# A Three-Helix Minibinder on a FAS1 Domain: Design Notes

The target is a FAS1 domain-containing protein from the rotifer Rotaria socialis. FAS1 domains are widespread in proteins linked to cell adhesion. The binder is a minibinder of 63 residues.

Target sequence: MFVVNVFAPIDAAFNKLPSGTLDNLLKPENRLLFITVLTYHVIGGREYTSTRLLVTKPPFNLTTLEGNTTSITLSGNNLKINDAIIIIADVLATNGIIHVLDTVLLPPSRQQDADQQTIYLCIMVIS

Starting design: MSRKEKAKFLGKLFMGLAILAVADRSEEKPEEARERFKRIFGPYTENFDEIFDEFFEELEKLQ

Predicted complex (target, then binder):
């Protein structure tokens, strides 16, 4: 069965963002950035319960709806996705699962993948 | 809006969209969900319809 896994940050996670990033996510002209960040929190395919994440034996990568990868790791007793700790796992729903995070996931800004990242950097240099 | 209000708004919006992404579509039609969320978030988000449309277009790619 195909499912949607969403890694959802709490309000406090957004409060930890740099001031420029938080403000930019709210700007209408940065709608593409907001969608990019939102889809970076979504992983489709099989259901990734906390048990399945552990049995897969971190560290390993999962590819997001945005297209870039995230790194699943285990630090002590904490399952992490990138730098974020899964603070509430396994919130099951009809068509998927939600894992609650203490930190917002930001797509890599320095990777050479994704044409969109390259275009964004080129625009910033020319501007 | 203050920084704390901005963070609260984004947290609520992300969580709401997350819930919609995993919800059974037979219980609530997409356009009904849009109107409900638009009443809540529309006053604070000029691009709500575009954000909603683009997010669900991306979700369709998972099928």
């Amino acid at each position: 069965m195909f499912v949607v896994n969403v890694f959802a940050p709490i309000d406090a996670a957004f409060n930890k963002l740099p001031s420029g990033t938080l403000d930019n996510l709210l700007k209408p002209e940065n709608r593409l950035l907001f969608i990019t960040v939102l889809t970076y929190h979504v992983i489709g395919g099989r259901e990734y319960t906390s048990t399945r994440l552990l049995v897969t034996k971190p560290p390993f990568n999962l590819t997001t709806l945005e297209g870039n990868t995230t790194s699943i790791t285990l630090s002590g007793n904490n399952l992490k996705i990138n730098d974020a700790i899964i603070i509430i796992a396994d919130v099951l729903a009809t068509n998927g699962i939600i894992h609650v995070l203490d930190t917002v996931l930001l797509p890599p800004s320095r990777q050479q993948d994704a044409d969109q990242q390259t275009i964004y950097l080129c625009i910033m240099v020319i501007s | 809006m203050s920084r704390k209000e901005k963070a609260k708004f984004l947290g609520k919006l992300f969580m709401g969209l997350a819930i919609l992404a995993v919800a059974d579509r037979s219980e609530e039609k997409p356009e009904e969900a849009r109107e409900r969320f638009k009443r809540i978030f529309g006053p604070y988000t000029e691009n709500f319809d575009e954000i909603f449309d683009e997010f669900f277009e991306e979700l369709e790619k998972l099928q």

Every structure and every outcome in these notes is computed, not measured: when an edit is said to affect binding, that is a model's forecast, and whether any of these designs binds in reality is unknown.

In the predicted complex, binder helix 1 does most of the work. Its greasy face (Leu10, Leu13, Phe14, Met15, Leu17, Ala18, Val22) lies against target helix residues such as Phe14, Leu26, Phe34 and Leu38, and against strand residues such as Val4, Val6, Ala8 and Ile98. Charged and polar contacts frame this strip. Binder Arg3 hydrogen-bonds to target Asn15 and to the backbone of Asn15 and Leu17, while Lys6 and Lys12 form salt bridges with target Asp23 and Asp11. Helix 3 adds a second strip, with Ile51, Glu54, Phe55, Glu58 and Leu62 reaching target Arg31, Ile35, Leu38, Val42 and Leu65. This starting design is the first reference. Each design below edits the current reference, and replaces it only if it is predicted to do better.

## 1. V22A

Val22 sits at the end of binder helix 1. In the reference its side chain rests against target Val4, Ala93, Gly96 and Ile98, and its backbone hydrogen-bonds with the backbone of target Asn95. The edit keeps the residue nonpolar but trims it to a single methyl group.

The predicted effect is negative, and the reference stays as it is. The model gives no reliable placement for the edited complex, so the new contacts can't be read. A likely reason is that alanine is too small to fill the space valine occupied.

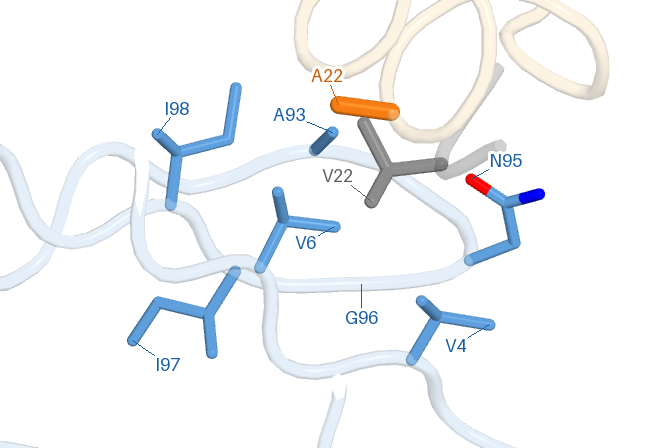
Close-up of V22A, with the old side chain in gray, the new one in orange and target residues Val4, Val6, Ala93, Asn95, Gly96, Ile97 and Ile98 in blue. These views use one predicted model apiece and draw its polar contacts as dashes; the text follows the consensus of the predictions, so the two can differ.

## 2. K8W

Lys8, on helix 1, lies at the rim of the interface, where it only grazes target Asp11. The edit exchanges a flexible, positively charged chain for a large, neutral aromatic one.

This design is predicted to bind much more weakly, so the starting design remains the reference. No trustworthy pose comes with the result. Losing a positive charge near an aspartate, and adding bulk there, may both contribute.

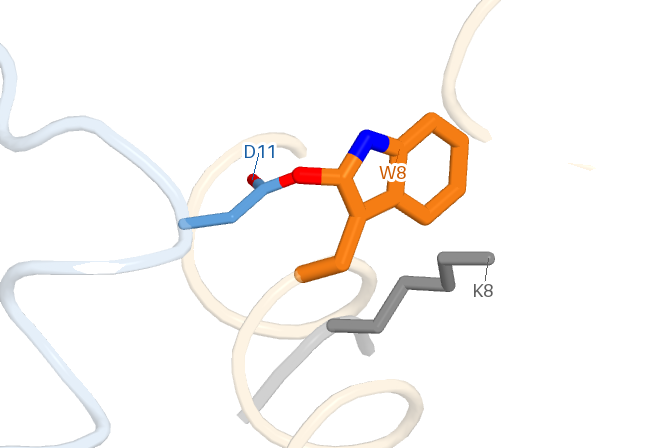
Close-up of K8W, with target Asp11 drawn.

## 3. F14T, L17I, E54M

Three edits arrive together. Binder Phe14 is the most connected residue of helix 1, touching target Pro9, Phe14, Phe34, Val37, Leu38 and His41. Leu17, one turn further along, touches target Leu38. On helix 3, Glu54 forms a salt bridge with target Arg31 and also lies against Ile35. The edits put a small polar residue at 14, a branched nonpolar one at 17 and an uncharged one at 54.

The combination is predicted to be severely damaging, and it is set aside. The edited interface isn't resolved with any confidence, and the three effects can't be separated. The loss of a large aromatic ring from a greasy pocket is a plausible contributor, as is the loss of the charge facing Arg31.

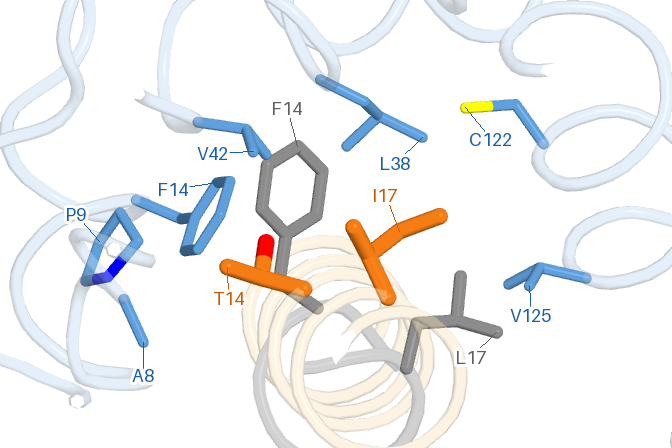
Close-up of F14T and L17I, with target Ala8, Pro9, Phe14, Leu38, Val42, Cys122 and Val125 drawn.

## 4. M15I

Met15 of helix 1 lies against target Ala8, a small strand residue. Isoleucine is also nonpolar, but it is shorter and branched where methionine is long and flexible.

Is this a conservative swap? The prediction says not: the edit is expected to destabilize the complex strongly, and Met15 stays in the reference. There is no dependable model of the new contacts. Since greasiness is largely preserved, the difference in shape is the likelier cause.

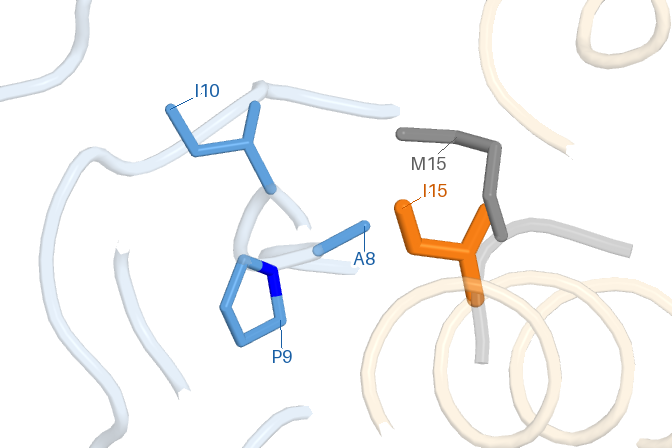
Close-up of M15I, with target Ala8, Pro9 and Ile10 drawn.

## 5. L10R

Leu10 points from helix 1 into a cluster of target side chains: Phe14, Leu25, Leu26 and Phe34. All four are nonpolar. The edit places a long, positively charged arginine there.

Predicted binding falls sharply, and the reference is unchanged. The model can't settle on a pose for the edited complex. The probable reason is simple: a charge is costly to bury among greasy side chains that offer it no partner.

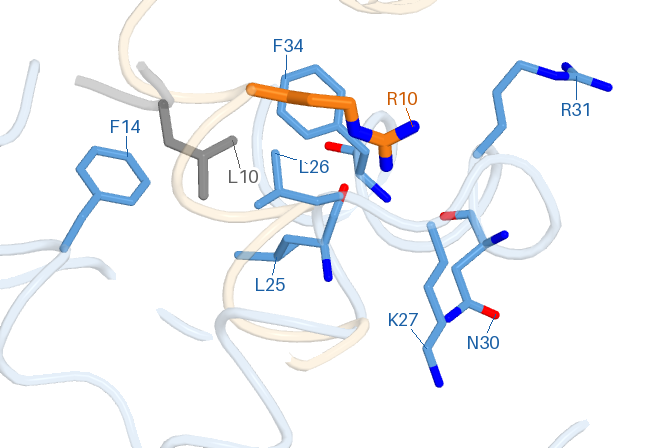
Close-up of L10R, the variant laid onto the earlier design's pose, with target Phe14, Leu25, Leu26, Lys27, Asn30, Arg31 and Phe34 drawn.

## 6. F55P

Phe55 is in helix 3, where its ring lies against target Leu38 and Val42. Proline is nonpolar too, but it is smaller, and its ring closes back onto the backbone.

The edit is predicted to be damaging, and Phe55 is kept. How the altered helix would meet the target is left unclear. Proline fits poorly within a helix, so the edit may well disturb the binder's own fold as well as remove an aromatic contact.

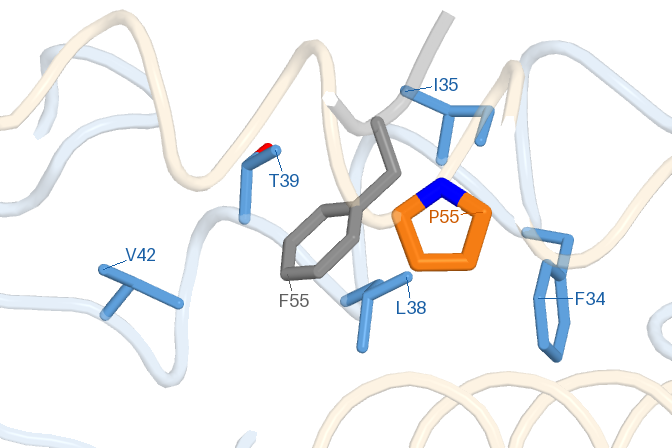
Close-up of F55P, the variant laid onto the earlier design's pose, with target Phe34, Ile35, Leu38, Thr39 and Val42 drawn.

## 7. V22I, I51L, E60K

Val22 returns, this time with a slightly larger side chain, in the setting of Val4, Ala93, Gly96 and Ile98 described earlier. Ile51 of helix 3, which touches target Arg31, Phe34 and Ile35, becomes leucine. Glu60, also on helix 3, has no steady contact with the target, and its charge is reversed.

Together these edits are predicted to weaken binding, and the reference holds. The resulting contacts can't be read with confidence. Two of the changes are subtle swaps between nonpolar residues, and nothing here shows which of the three matters.

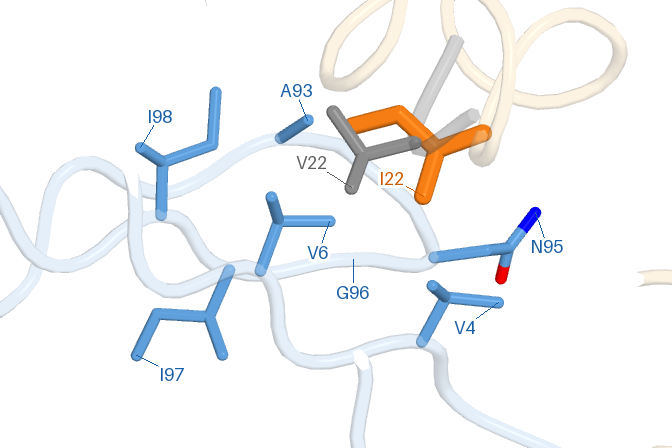
Close-up of V22I, with target Val4, Val6, Ala93, Asn95, Gly96, Ile97 and Ile98 drawn.

## 8. L59K

Leu59 lies on helix 3 at the edge of the interface, making only slight contact with target Val4, Val42 and Leu65. The edit swaps this greasy residue for a positively charged one.

The complex is predicted to be less stable, so leucine stays. No firm pose is available. The neighbouring target residues are all nonpolar, which probably makes a lysine unwelcome even at this lightly used position.

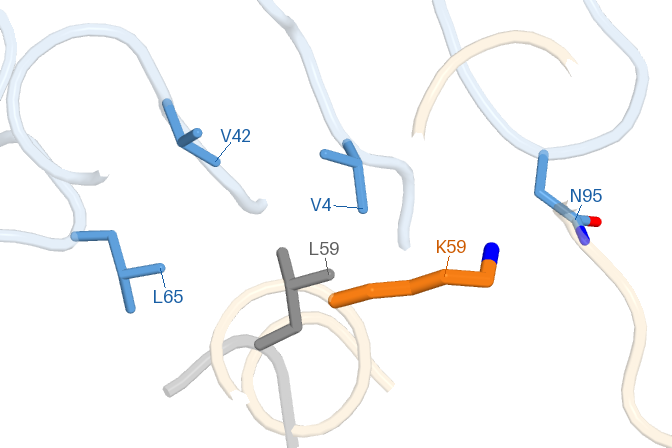
Close-up of L59K, the variant laid onto the earlier design's pose, with target Val4, Val42, Leu65 and Asn95 drawn.

## 9. L10H

Leu10 is edited again, from the same starting point among target Phe14, Leu25, Leu26 and Phe34. Histidine is closer to leucine in size than arginine is, but its ring is polar.

The predicted effect is again strongly negative, and Leu10 remains in the reference. The new contacts stay uncertain. As with arginine, the likely problem is polarity in a nonpolar pocket, and here no long charged chain is needed to cause it.

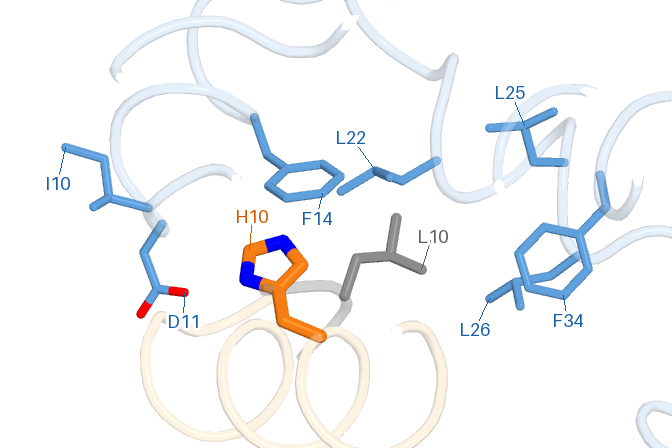
Close-up of L10H, with target Ile10, Asp11, Phe14, Leu22, Leu25, Leu26 and Phe34 drawn.

## 10. K6Y, A7Q, F14V

All three edits fall on helix 1. Lys6 forms a salt bridge with target Asp23 and lies along Leu22 and Leu26. Ala7 touches target Phe14 and Asn15. Binder Phe14 holds its six-residue pocket. The edits bring in an aromatic residue, a longer polar one and a smaller nonpolar one, in that order.

This design is predicted to bind far more weakly and is not carried forward. Its interface is not confidently modelled, and the three edits can't be told apart. The lost salt bridge and the shrunken side chain at 14 are both reasonable suspects.

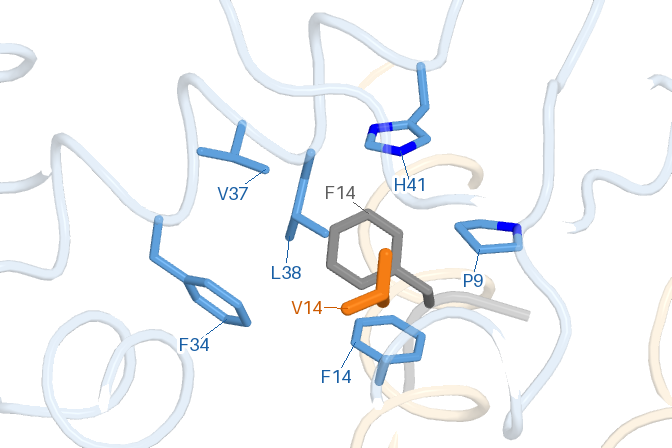
Close-up of F14V, with target Pro9, Phe14, Phe34, Val37, Leu38 and His41 drawn.

## 11. Y44K

Tyr44 is on helix 2, away from the interface, and has no steady contact with the target. The edit replaces an aromatic residue with a positively charged one.

The edit is predicted to be advantageous, and the design with Lys44 becomes the new reference. Lys44 makes no steady contact with the target either, so the contacts don't explain the gain.

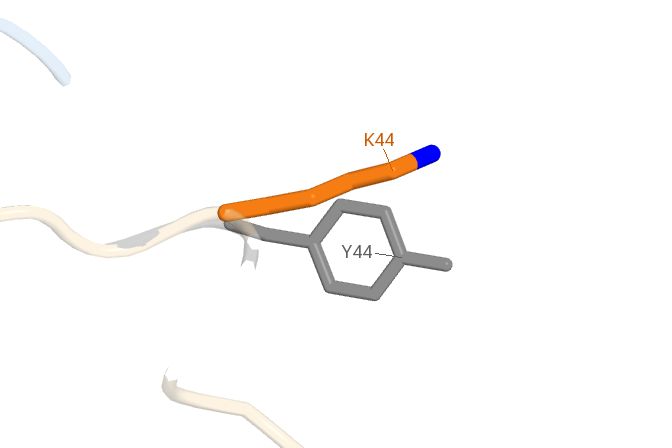
Close-up of Y44K, where no target residue is close enough to be drawn.

## 12. L13I

Leu13 on helix 1 rests against target Phe34. Isoleucine has the same number of carbons and the same greasy character, with the branch moved closer to the backbone.

The outcome is a large predicted loss, and the reference keeps Leu13. This time the pose can be read. Ile13 still touches Phe34, and binder Phe48 now reaches it too. The contacts that disappear lie elsewhere: Glu46 no longer meets target Pro28, and Asn47 loses its hydrogen bond to the Pro28 backbone and its contact with Arg31. A small change of shape may have shifted the fit at a distance, though these losses may not account for the whole effect.

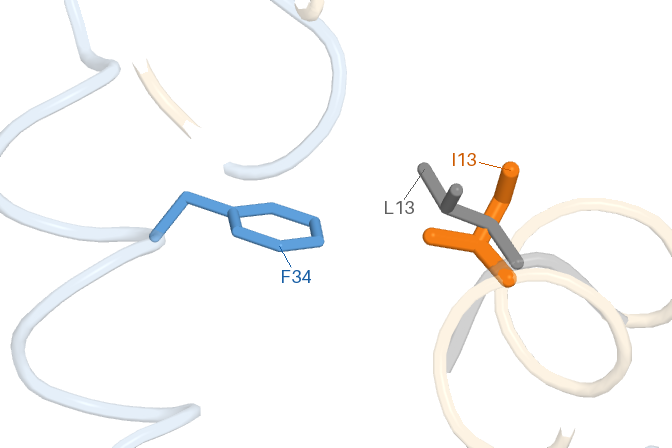
Close-up of L13I, with target Phe34 drawn.

## 13. A7E, L17F, E54D

Ala7 touches target Phe14 and Asn15, Leu17 touches Leu38, and Glu54 pairs with Arg31 while lying against Ile35. The edits give position 7 a longer, negatively charged chain, give position 17 an aromatic ring, and shorten the acid at 54 while keeping its charge.

Together they are predicted to stabilize the complex, and all three enter the reference alongside Lys44. The edited residues keep their main partners: Glu7 still meets Phe14 and Asn15, Phe17 still meets Leu38, and Asp54 retains its salt bridge with Arg31. There are small losses elsewhere, as Leu10 gives up Phe34 and Asn47 gives up Arg31. More surface at 7 and 17 could be the benefit, but no single edit can claim it.

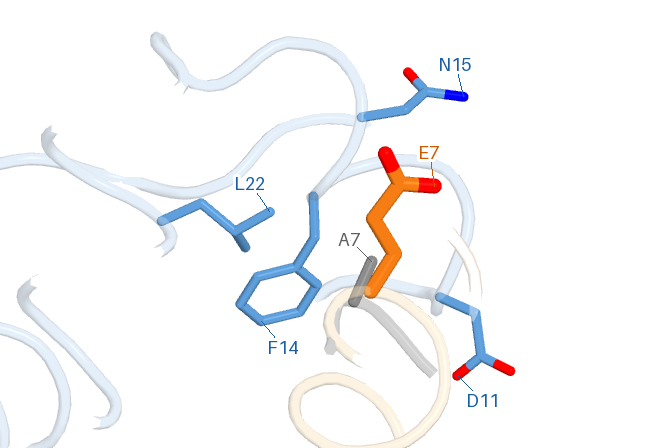
Close-up of A7E, with target Asp11, Phe14, Asn15 and Leu22 drawn.

## 14. F14Y

Binder Phe14 is now edited alone. It still lies among target Pro9, Phe14, Phe34, Val37, Leu38 and His41. Tyrosine keeps the aromatic ring and adds one hydroxyl group.

Even so, the edit is predicted to be highly damaging, and phenylalanine stays. The model does not commit to a pose. Because the hydroxyl is the only addition, the likely cause is that this mostly greasy pocket has no good place for it.

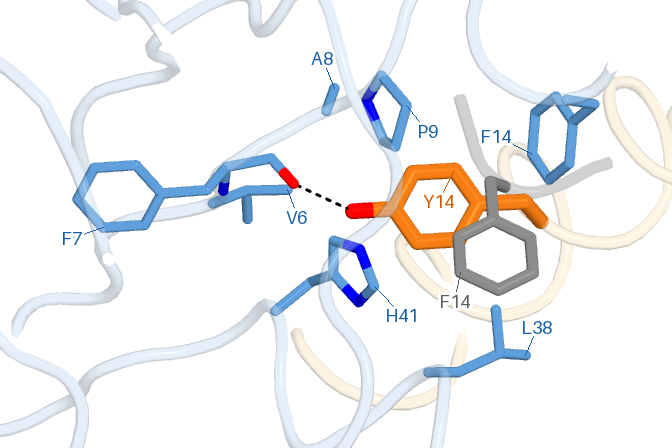
Close-up of F14Y, with target Val6, Phe7, Ala8, Pro9, Phe14, Leu38 and His41 drawn.

## 15. R3M, E7L, K12M

Three charged residues of helix 1 become nonpolar. In the reference, Arg3 hydrogen-bonds to target Ser19 and to the backbone of Asn15 and Leu17, and also lies against Leu22. Glu7 touches Phe14 and Asn15. Lys12 forms a salt bridge with Asp11.

The combined edit is predicted to weaken binding severely, and the reference is untouched. No clear picture of the new interface emerges. Methionine and leucine can't replace the hydrogen bonds or the salt bridge, which probably explains much of the loss, though the share of each position is unknown.

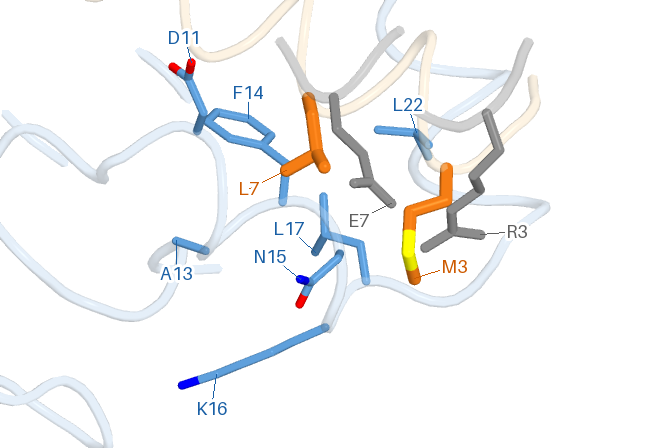
Close-up of R3M and E7L, the variant laid onto the earlier design's pose, with target Asp11, Ala13, Phe14, Asn15, Lys16, Leu17 and Leu22 drawn.

## 16. G11S

Gly11 has no side chain, and on helix 1 it comes only lightly near target Pro9, Asp11 and Phe14. Serine adds a small polar group.

The design is predicted to bind more tightly, and Ser11 joins the reference. The new side chain hydrogen-bonds to the backbone of target Pro9 and Asp11, and lies against Asp11 and Phe14. These added contacts are the natural explanation: serine is small enough to fit and polar enough to use the exposed backbone.

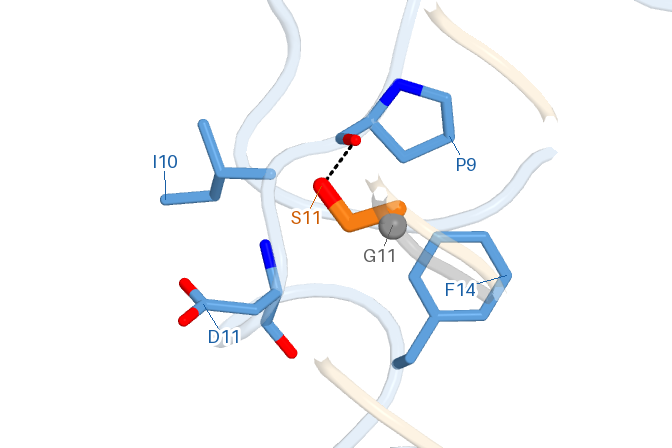
Close-up of G11S, with target Pro9, Ile10, Asp11 and Phe14 drawn.

## 17. M15F, R25A, I51L

Met15 now lies against target Ala8 and Ile98, and the edit makes it a bulky aromatic. Arg25, in the loop after helix 1, only brushes target Asn95 and is cut back to alanine. Ile51 of helix 3, in contact with Arg31, Phe34 and Ile35, becomes leucine.

The predicted effect is strongly negative, and the reference stands. The edited contacts are not reliably placed. A rigid ring may suit the space beside Ala8 less well than methionine does, but the edits were made together and the blame can't be assigned.

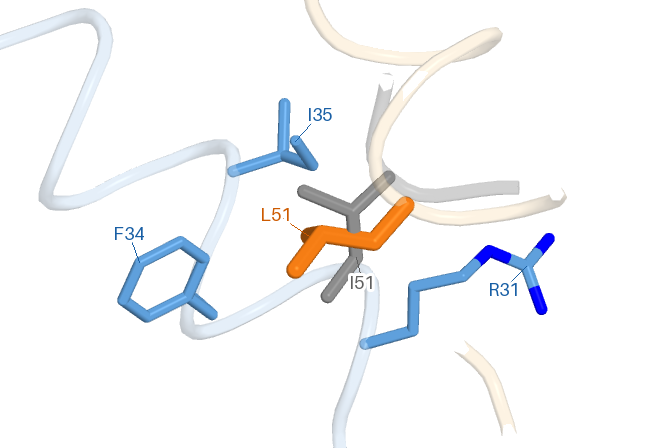
Close-up of I51L, with target Arg31, Phe34 and Ile35 drawn.

## The final design

The best design overall is therefore the reference left by G11S. It differs from the starting design by A7E, G11S, L17F, Y44K and E54D, and is predicted to bind far more tightly than that design.

Final design: MSRKEKEKFLSKLFMGFAILAVADRSEEKPEEARERFKRIFGPKTENFDEIFDDFFEELEKLQ

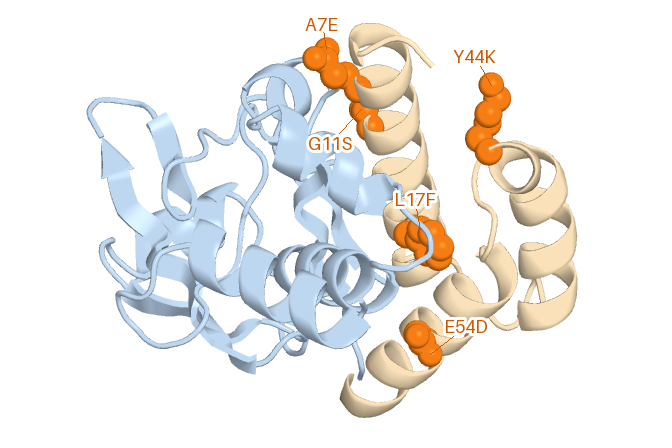
The whole final complex, with the target in pale blue, the binder in pale orange and the side chains that differ from the start as orange spheres.

## What this target wants from a binder

The predictions favor a helix with a greasy, closely fitted face. Binder positions 10, 13, 14 and 15 carry much of it. Position 14 wants phenylalanine itself, since even an added hydroxyl is predicted to be very costly. Position 10 wants a nonpolar side chain, and both arginine and histidine fare badly there. Positions 13 and 15 favor leucine and methionine over isoleucine, so shape counts as well as greasiness. Valine is preferred to alanine at 22. Phenylalanine at 17 is compatible with the best design, though its own share of the gain is unproven.

Around that face, the predictions favor matched polarity. A small serine at 11 can reach the target's backbone. Positive residues at 3, 6 and 12 face hydrogen-bonding partners or aspartates, and designs that remove them do poorly, though always with other edits alongside. Lys8, near Asp11, should not become tryptophan. On helix 3, an acid at 54 answers target Arg31, position 55 should not be proline, and position 59 is better left as leucine than made lysine.

What to avoid, then, is polarity in the greasy pocket, lost charge pairs at its rim, and the assumption that similar residues are interchangeable. Y44K adds a caution: a predicted gain can come from a position that never touches the target, for reasons the contacts don't reveal.